Interviewer: What is the target, and where does the binder sit?

Designer: It is a peptidylprolyl isomerase from Alphaproteobacteria. The site is a largely hydrophobic patch of strands and flanking helices, with polar residues around its rim. A 66-residue minibinder lays two helices against it. All structures and outcomes here are computed predictions, with nothing measured in a lab.

Interviewer: The target sequence is: MKTKSMILASAAAMMMLTLSACEKKAEGQVVAVVNGEEVSLQELNAELAGQNIPDSVDKKVLMKEVLQRVIDRKLLVQRAKEQGLDKDPEYLTQRRRLDENLLVGLLGKKAAASVKIPDGPTIDKFIAENPQMFAQRERYSLNQIQFDLPANPQRLSVLQKDKTLDAVAQSLDSLGIKYRRGTAVLDSATTPPAVMAQILKLPAGEPFIIPMNGKVYASVITGQQATPTPSEVARPAATEAIRRRDLAEISTKTLKQARDAAKIQYQPGYEPPAKTGAKGTAAPGAPAAAPGAEGAAAPALPAPEAAPAPAPAAN

The starting binder is: MRRIELGNYVLYVDSRGEVILLLFFKLLKRLFEDDLDSEEKSRQLEEMLEWFAERFGFEVTVERID

Backbone model:
């Protein structure tokens, strides 16, 4: 290690400049050529981005293996182009959607980085205003029937009369709808108080229906447990909830500002519905223009996360 | 927009949401059986509708008939 303080500072500055230049050139370095198409080191590094690579992994070996996957992909892409698939109308439409989704996602990542960390008084107020998330948190055990939303969801109107999960199952059988039985948890920390209150007022054993992620869940409560949020985790949990709320507000505001400034022209027959009582729940039906719209609505809902193989146990 | 009457409230929902709200109506109807003042009932109704519409991605607004 070279080591005189003045010389070290000068050498470090020269070394840093040299390393930066070499690093830039090295990242632009060609690592392979596939039928005349170059593969850059930057492209190879991009394949590893966002992966958790343990320190025990030999990165040289990993890079060579990743390069083979990149080469294989380029060969297949070249084959697809030879067949004209890159000019297919379906490909062009799908590509445009993917490009748009990527840009909206990047906009959301930028917005998330701008969300401030709440101060202590803000955190304390949030905890006090949301007892169902903290001191009065409850977890309810559920039995569930899960099924996919059918193409004609009007057929499901018969489920409104069903007073038990078994009746729901019989109705689904009569409709020819496949379903799975399972268990889940309904957590008051992640369910709005109004929703929770109405679920808890149902007669014992009567199913309630909550849709999520393109699926439908018919559930009954089978038990409950008081699970107050421990004080040592309450502040981090409140901080995260506040940041999520603030991001959602930024996202909604960004879209509103963009719409207010826009010139939007419609073809006949495509005009928006006439506005009646403009209580804007536009965010649920809005395009995913706000980054992380799905992430901002990140549901800690009763998902089918409870035991992915409960069906064998139900047999 | 479709107009759906629910007690002394009117829901304005897009055509996609009208059909899907049938699955949620059991819980919405029970809200009107509560002994709540009209302001709190409206607040809870809006909270429930926002949560449900977000999960299914449709637009809904509520108006009270006095």
């Amino acid at each position: 290690m070279k080591t005189k303080s003045m010389i070290l500072a000068s050498a470090a500055a020269m070394m840093m400049l040299t390393l930066s230049a070499c690093e830039k050139k090295a990242e632009g370095q060609v690592v392979a050529v596939v039928n005349g198409e170059e593969v850059s080191l930057q492209e190879l590094n991009a394949e590893l981005a966002g992966q958790n690579i343990p320190d025990s992994v030999d990165k040289k070996v990993l890079m060579k293996e990743v390069l083979q996957r990149v080469i294989d992909r380029k060969l297949l892409v070249q084959r697809a182009k030879e067949q004209g698939l890159d000019k297919d109308p379906e490909y062009l439409t799908q590509r445009r959607r993917l490009d748009e989704n990527l840009l909206v996602g990047l906009l959301g990542k930028k917005a998330a980085a701008s969300v401030k960390i709440p101060d202590g008084p803000t955190i304390d107020k949030f905890i006090a205003e949301n007892p169902q998330m903290f001191a009065q948190r409850e977890r309810y055990s559920l039995n569930q029937i899960q099924f996919d939303l059918p193409a004609n969801p009007q057929r499901l109107s018969v489920l409104q009369k069903d007073k038990t999960l078994d009746a729901v199952a019989q109705s689904l059988d009569s409709l020819g709808i496949k379903y799975r039985r399972g268990t889940a948890v309904l957590d008051s920390a992640t369910t709005p108080p109004a929703v929770m209150a109405q679920i808890l007022k149902l007669p014992a054993g009567e199913p309630f229906i909550i849709p999520m992620n393109g699926k439908v869940y018919a559930s009954v409560i089978t038990g409950q447990q008081a699970t107050p949020t421990p004080s040592e985790v309450a502040r981090p949990a409140a901080t995260e909830a506040i940041r999520r709320r603030d991001l959602a507000e930024i996202s909604t505001k960004t879209l509103k500002q963009a719409r207010d400034a826009a010139k939007i022209q419609y073809q006949p027959g495509y005009e928006p519905p006439a506005k009646t009582g403009a209580k804007g729940t536009a965010a649920p039906g809005a395009p995913a223009a706000a980054p992380g719209a799905e992430g901002a609505a990140a549901p800690a809902l009763p998902a089918p996360e409870a035991a992915p193989a409960p069906a064998p146990a139900a047999n | 927009m479709r107009r759906i009457e629910l007690g002394n409230y009117v829901l304005y929902v897009d055509s996609r949401g009208e059909v899907i709200l049938l699955l949620f109506f059991k819980l919405l109807k029970r809200l009107f059986e509560d002994d709540l003042d009209s302001e709190e009932k409206s607040r809870q109704l809006e909270e429930m509708l926002e949560w449900f519409a977000e999960r299914f991605g449709f637009e809904v607004t509520v108006e009270r008939i006095d």

What comes of mutating binder valine 19 to arginine?

Designer: Val19, in the first helix, rests against target Pro153 and Gln154. Predicted affinity increases, so the mutation enters the parent sequence, the best design so far, on which each step builds. Arg19 hydrogen-bonds to the backbone of target Ala151, and the pose shifts. Its long side chain probably helps by supplying a bond that valine cannot.

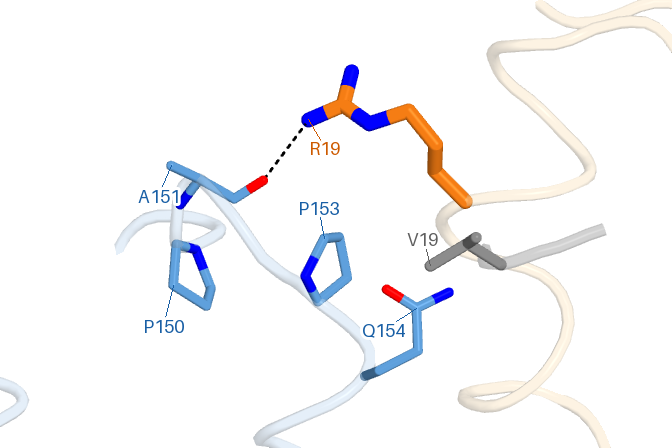
Valine 19 to arginine, with the old side chain gray, the new one orange, and target Pro150, Ala151, Pro153 and Gln154 blue. The close-ups each come from a single predicted structure, whose polar contacts are dashed; the text counts only contacts that most of the models share.

Interviewer: And arginine 55 to phenylalanine?

Designer: Arg55, in the binder's second helix, touches target Ile210 and Met212 and shares a backbone hydrogen bond with Asn213. The mutant is a poorer predicted binder and is dropped. It has no reliable pose, so contacts cannot explain the loss.

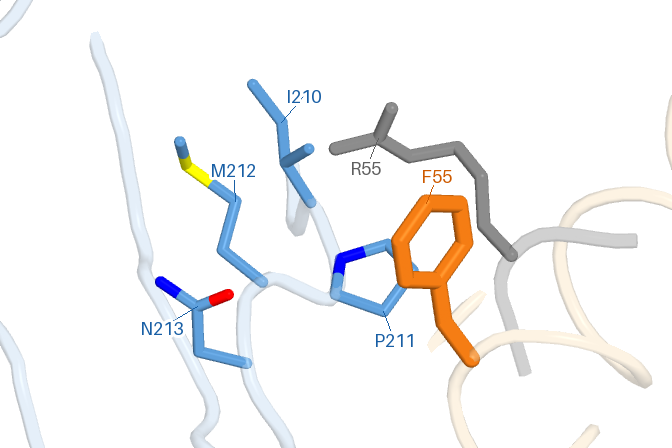
Arginine 55 to phenylalanine, beside target Ile210, Pro211, Met212 and Asn213.

Interviewer: What about arginine 55 to glutamine?

Designer: Arg55 starts with those same contacts. Predicted affinity is about unchanged, and the parent sequence stays. Gln55 keeps the backbone bond to target Asn213 but loses the packing, suggesting that this packing contributes little.

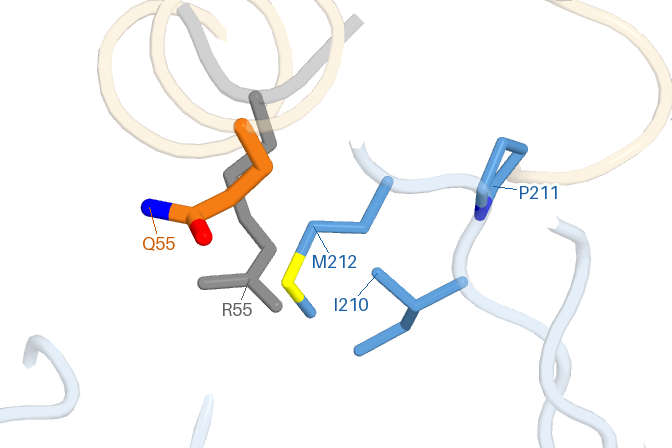
Arginine 55 to glutamine, beside target Ile210, Pro211 and Met212.

Interviewer: How does leucine 22 to phenylalanine fare?

Designer: Leu22, in the binder's first helix, touches target Gln154 and Ser157, and its backbone bonds to Gln160. This step gives a better predicted binder and is kept. In a shifted pose, Phe22 spans target Pro153, Gln154, Leu156 and Ser157. The broad ring likely covers that helix more fully.

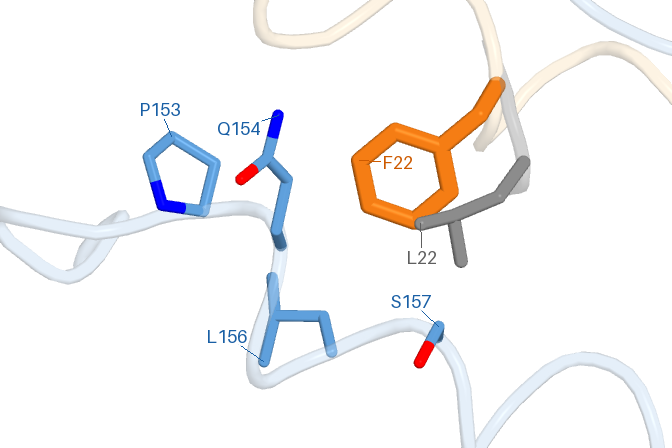
Leucine 22 to phenylalanine, with target Pro153, Gln154, Leu156 and Ser157.

Interviewer: And next door, leucine 23 to phenylalanine?

Designer: Binder Leu23 lies against target Leu156 and Ile209. Predicted affinity decreases sharply, so leucine stays. The ring adds target Leu149, Pro153, Pro211 and Val216, but the binder moves: its Arg19 loses the bond to target Ala151, and its Ile20 leaves target Leu149 and Pro153. In this sequence, accommodating the ring may cost more than its contacts repay.

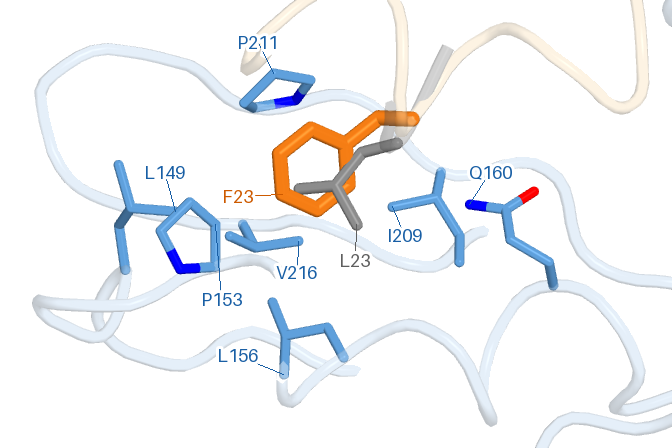
Leucine 23 to phenylalanine, among target Leu149, Pro153, Leu156, Ile209, Pro211 and Val216.

Interviewer: What does arginine 55 to glutamine do in the current parent sequence?

Designer: Here binder Arg55 has only its backbone bond to target Asn213. Predicted affinity holds about level, and the mutation is left out. Gln55 touches target Ile210 instead, apparently an even trade.

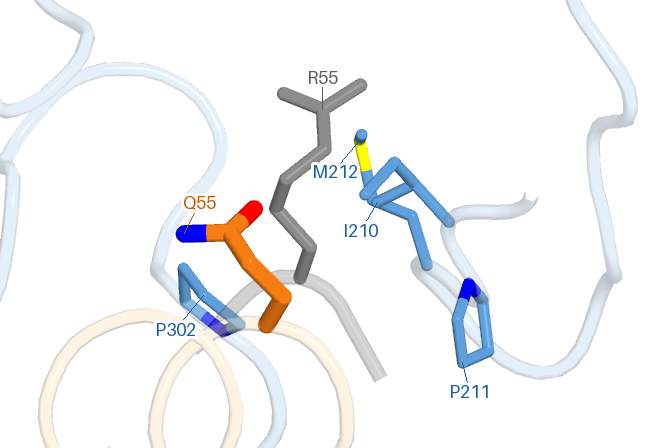
Arginine 55 to glutamine, near target Ile210, Pro211 and Met212.

Interviewer: What about arginine 19 to phenylalanine together with glutamate 47 to valine?

Designer: Binder Arg19 bonds to target Ala151 and touches Pro153. Glu47, in the binder's second helix, meets target Pro192 and Ala194, hydrogen-bonding to the latter's backbone. The pair makes a far poorer predicted binder and is discarded. No dependable pose emerges. Neither new side chain can form those hydrogen bonds, which may matter, but the blame cannot be divided.

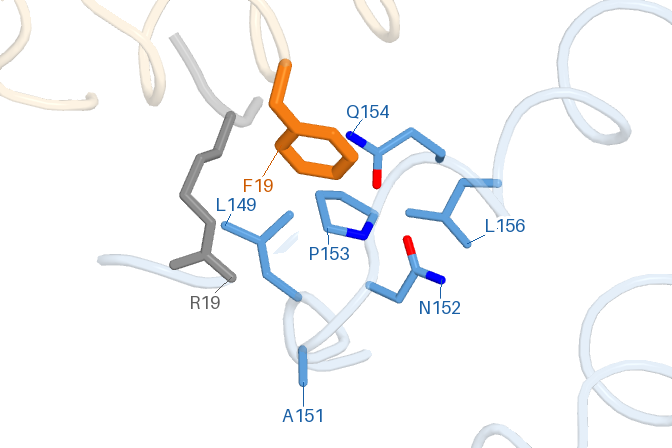
Arginine 19 to phenylalanine, near target Ala151, Pro153 and Gln154.

Interviewer: And phenylalanine 24 to tyrosine?

Designer: Phe24, in the binder's first helix, leans on target Pro211. Predicted affinity increases, and tyrosine is carried forward. With the pose adjusted, Tyr24 touches target Ile210 and Pro211 and hydrogen-bonds to the Pro211 backbone. The hydroxyl plausibly satisfies an exposed backbone group while the ring preserves the packing.

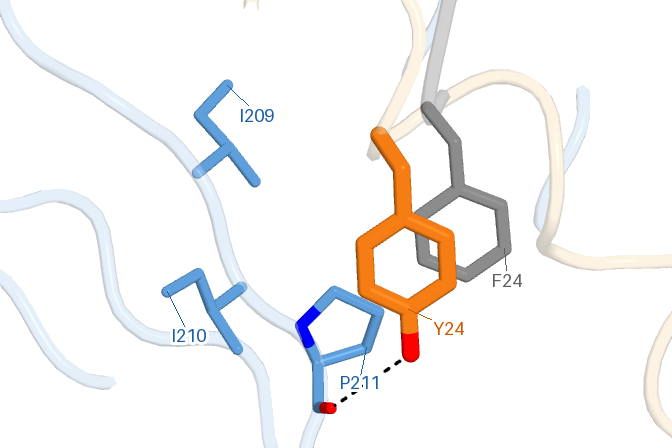
Phenylalanine 24 to tyrosine, with target Ile209, Ile210 and Pro211.

Interviewer: What follows from glutamate 59 to threonine?

Designer: Glu59 sits in a binder loop without lasting target contact. The mutant is a comparable predicted binder and is not retained. Thr59 finds no steady partner either, which probably explains why.

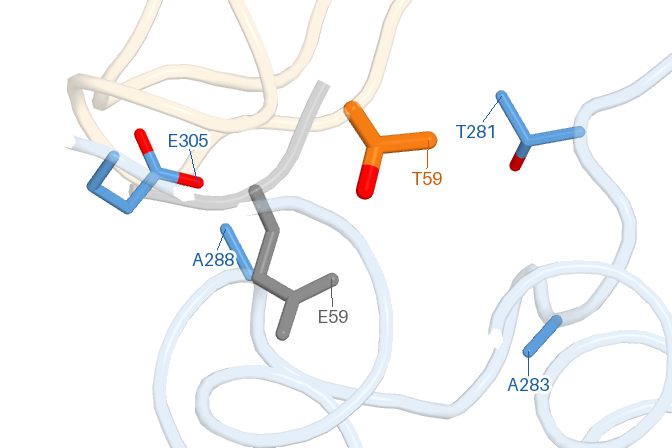
Glutamate 59 to threonine, with target Thr281, Ala283, Ala288 and Glu305.

Interviewer: How about leucine 27 to methionine?

Designer: Leu27, in the binder's first helix, nestles among target Gln198, Ile199, Leu202 and Phe208. Predicted affinity decreases, so leucine remains. Met27 keeps only target Gln198 and Ile199. Branched leucine seems to fill this hydrophobic hollow better than slender, flexible methionine.

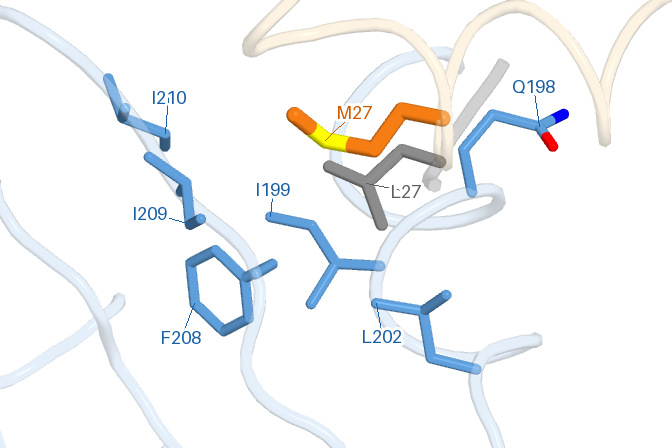
Leucine 27 to methionine, among target Gln198, Ile199, Leu202 and Phe208.

Interviewer: And arginine 3 to lysine?

Designer: Arg3, on the binder's first strand, only grazes target Thr276. Predicted affinity is essentially the same, and the parent sequence stands. Lys3 makes no persistent contact, so this swap of positive residues is probably too peripheral to matter.

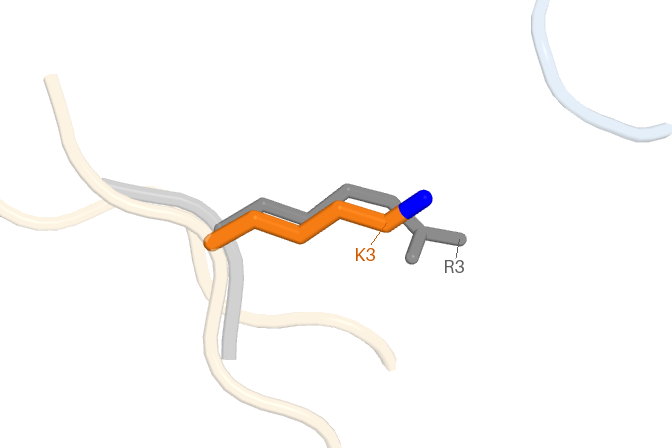
Arginine 3 to lysine, with the old binder laid onto the new pose and no target residue close enough to draw.

Interviewer: What happens with leucine 23 to phenylalanine plus phenylalanine 32 to leucine?

Designer: Both are in the binder's first helix. Leu23 touches target Leu156, Ile209 and Pro211, while binder Phe32 has no stable target contact. The result is a better predicted binder, and both mutations are kept. Phe23 retains those partners and adds target Val216, while binder Leu32 stays off the interface.

This time binder Arg19 and Ile20 keep their contacts. The smaller Leu32 might let the helix settle around the ring, but Tyr24 has also arrived since the earlier Phe23 step, so no single mutation earns the credit.

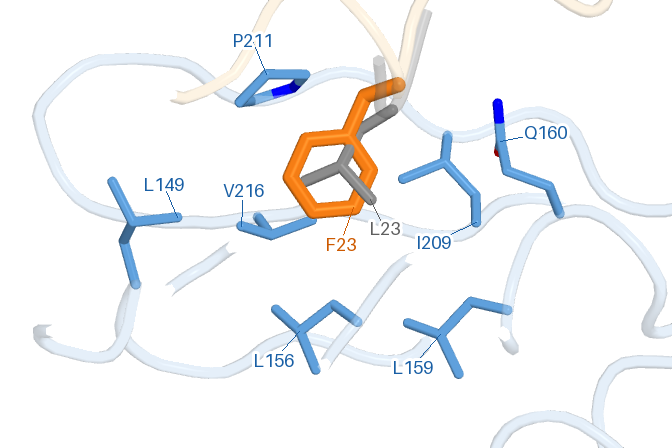
Leucine 23 to phenylalanine, with target Leu156, Ile209, Pro211 and Val216.

Interviewer: And phenylalanine 23 to proline?

Designer: Binder Phe23 sits among target Leu156, Ile209, Pro211 and Val216. Predicted affinity decreases steeply, and the mutation is rejected. Pro23 reaches only target Ile209, and binder Arg19 loses its bond to target Ala151. Proline is small and lacks a backbone amide hydrogen, so it likely both underfills the pocket and disturbs the helix.

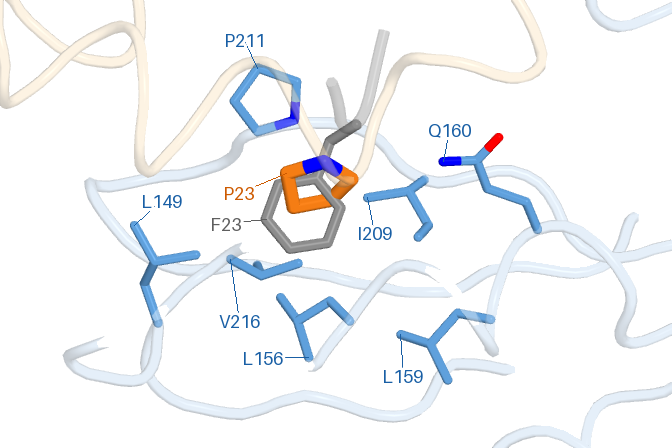
Phenylalanine 23 to proline, with target Leu156, Ile209, Pro211 and Val216.

Interviewer: What does arginine 55 to glutamine give in this background?

Designer: Binder Arg55 now touches target Met212. Predicted affinity shows no clear change, so arginine stays. Gln55 makes the backbone bond to target Asn213, which needs no particular side chain. Either polar residue appears acceptable here.

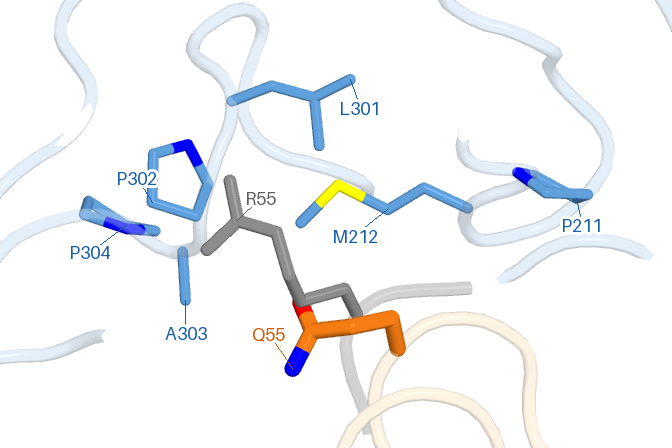
Arginine 55 to glutamine, near target Pro211, Met212 and Pro302.

Interviewer: Which design is best overall?

Designer: The one carrying Arg19, Phe22, Phe23, Tyr24 and Leu32. It is a far better predicted binder than the start, with a confidently modelled interface.

Its sequence is: MRRIELGNYVLYVDSRGERILFFYFKLLKRLLEDDLDSEEKSRQLEEMLEWFAERFGFEVTVERID

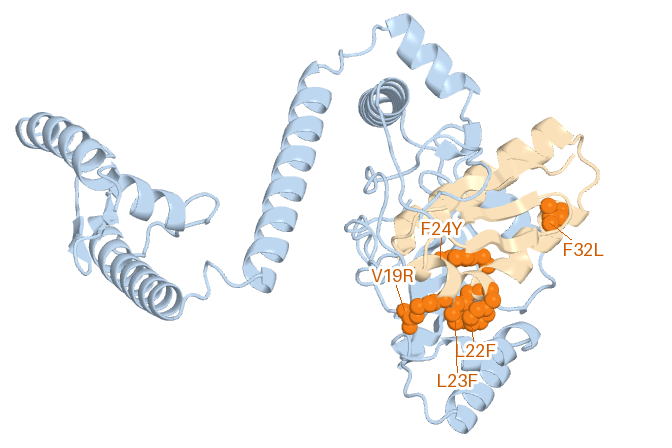
The whole final complex, with the target pale blue, the binder pale orange, and side chains that differ from the start as orange spheres.

Interviewer: So what does this target want from a binder?

Designer: The predictions favor a hydrophobic first helix with polar edges. Binder Phe22 covers the target helix around Leu156, Phe23 sits by target Ile209 and Val216, and Leu27 fits against target Ile199 and Leu202. Phe23 is favored only in the company of Tyr24 and Leu32. Position 19 suits a long hydrogen-bond donor, and position 24 suits tyrosine, although its hydrogen bond is absent from the final model.

At the rim, binder Lys26 and Asp34 form salt bridges with target Glu206 and Lys201 respectively, while binder Met48 and Trp51 cover target Val195, though no step tests these. Binder positions 3 and 59 seem indifferent to the swaps tried, and 55 accepts arginine or glutamine. The predictions argue against proline at 23, methionine at 27, phenylalanine at 55, and making 19 and 47 hydrophobic together. They favor added bulk where the binder's other anchoring contacts survive it.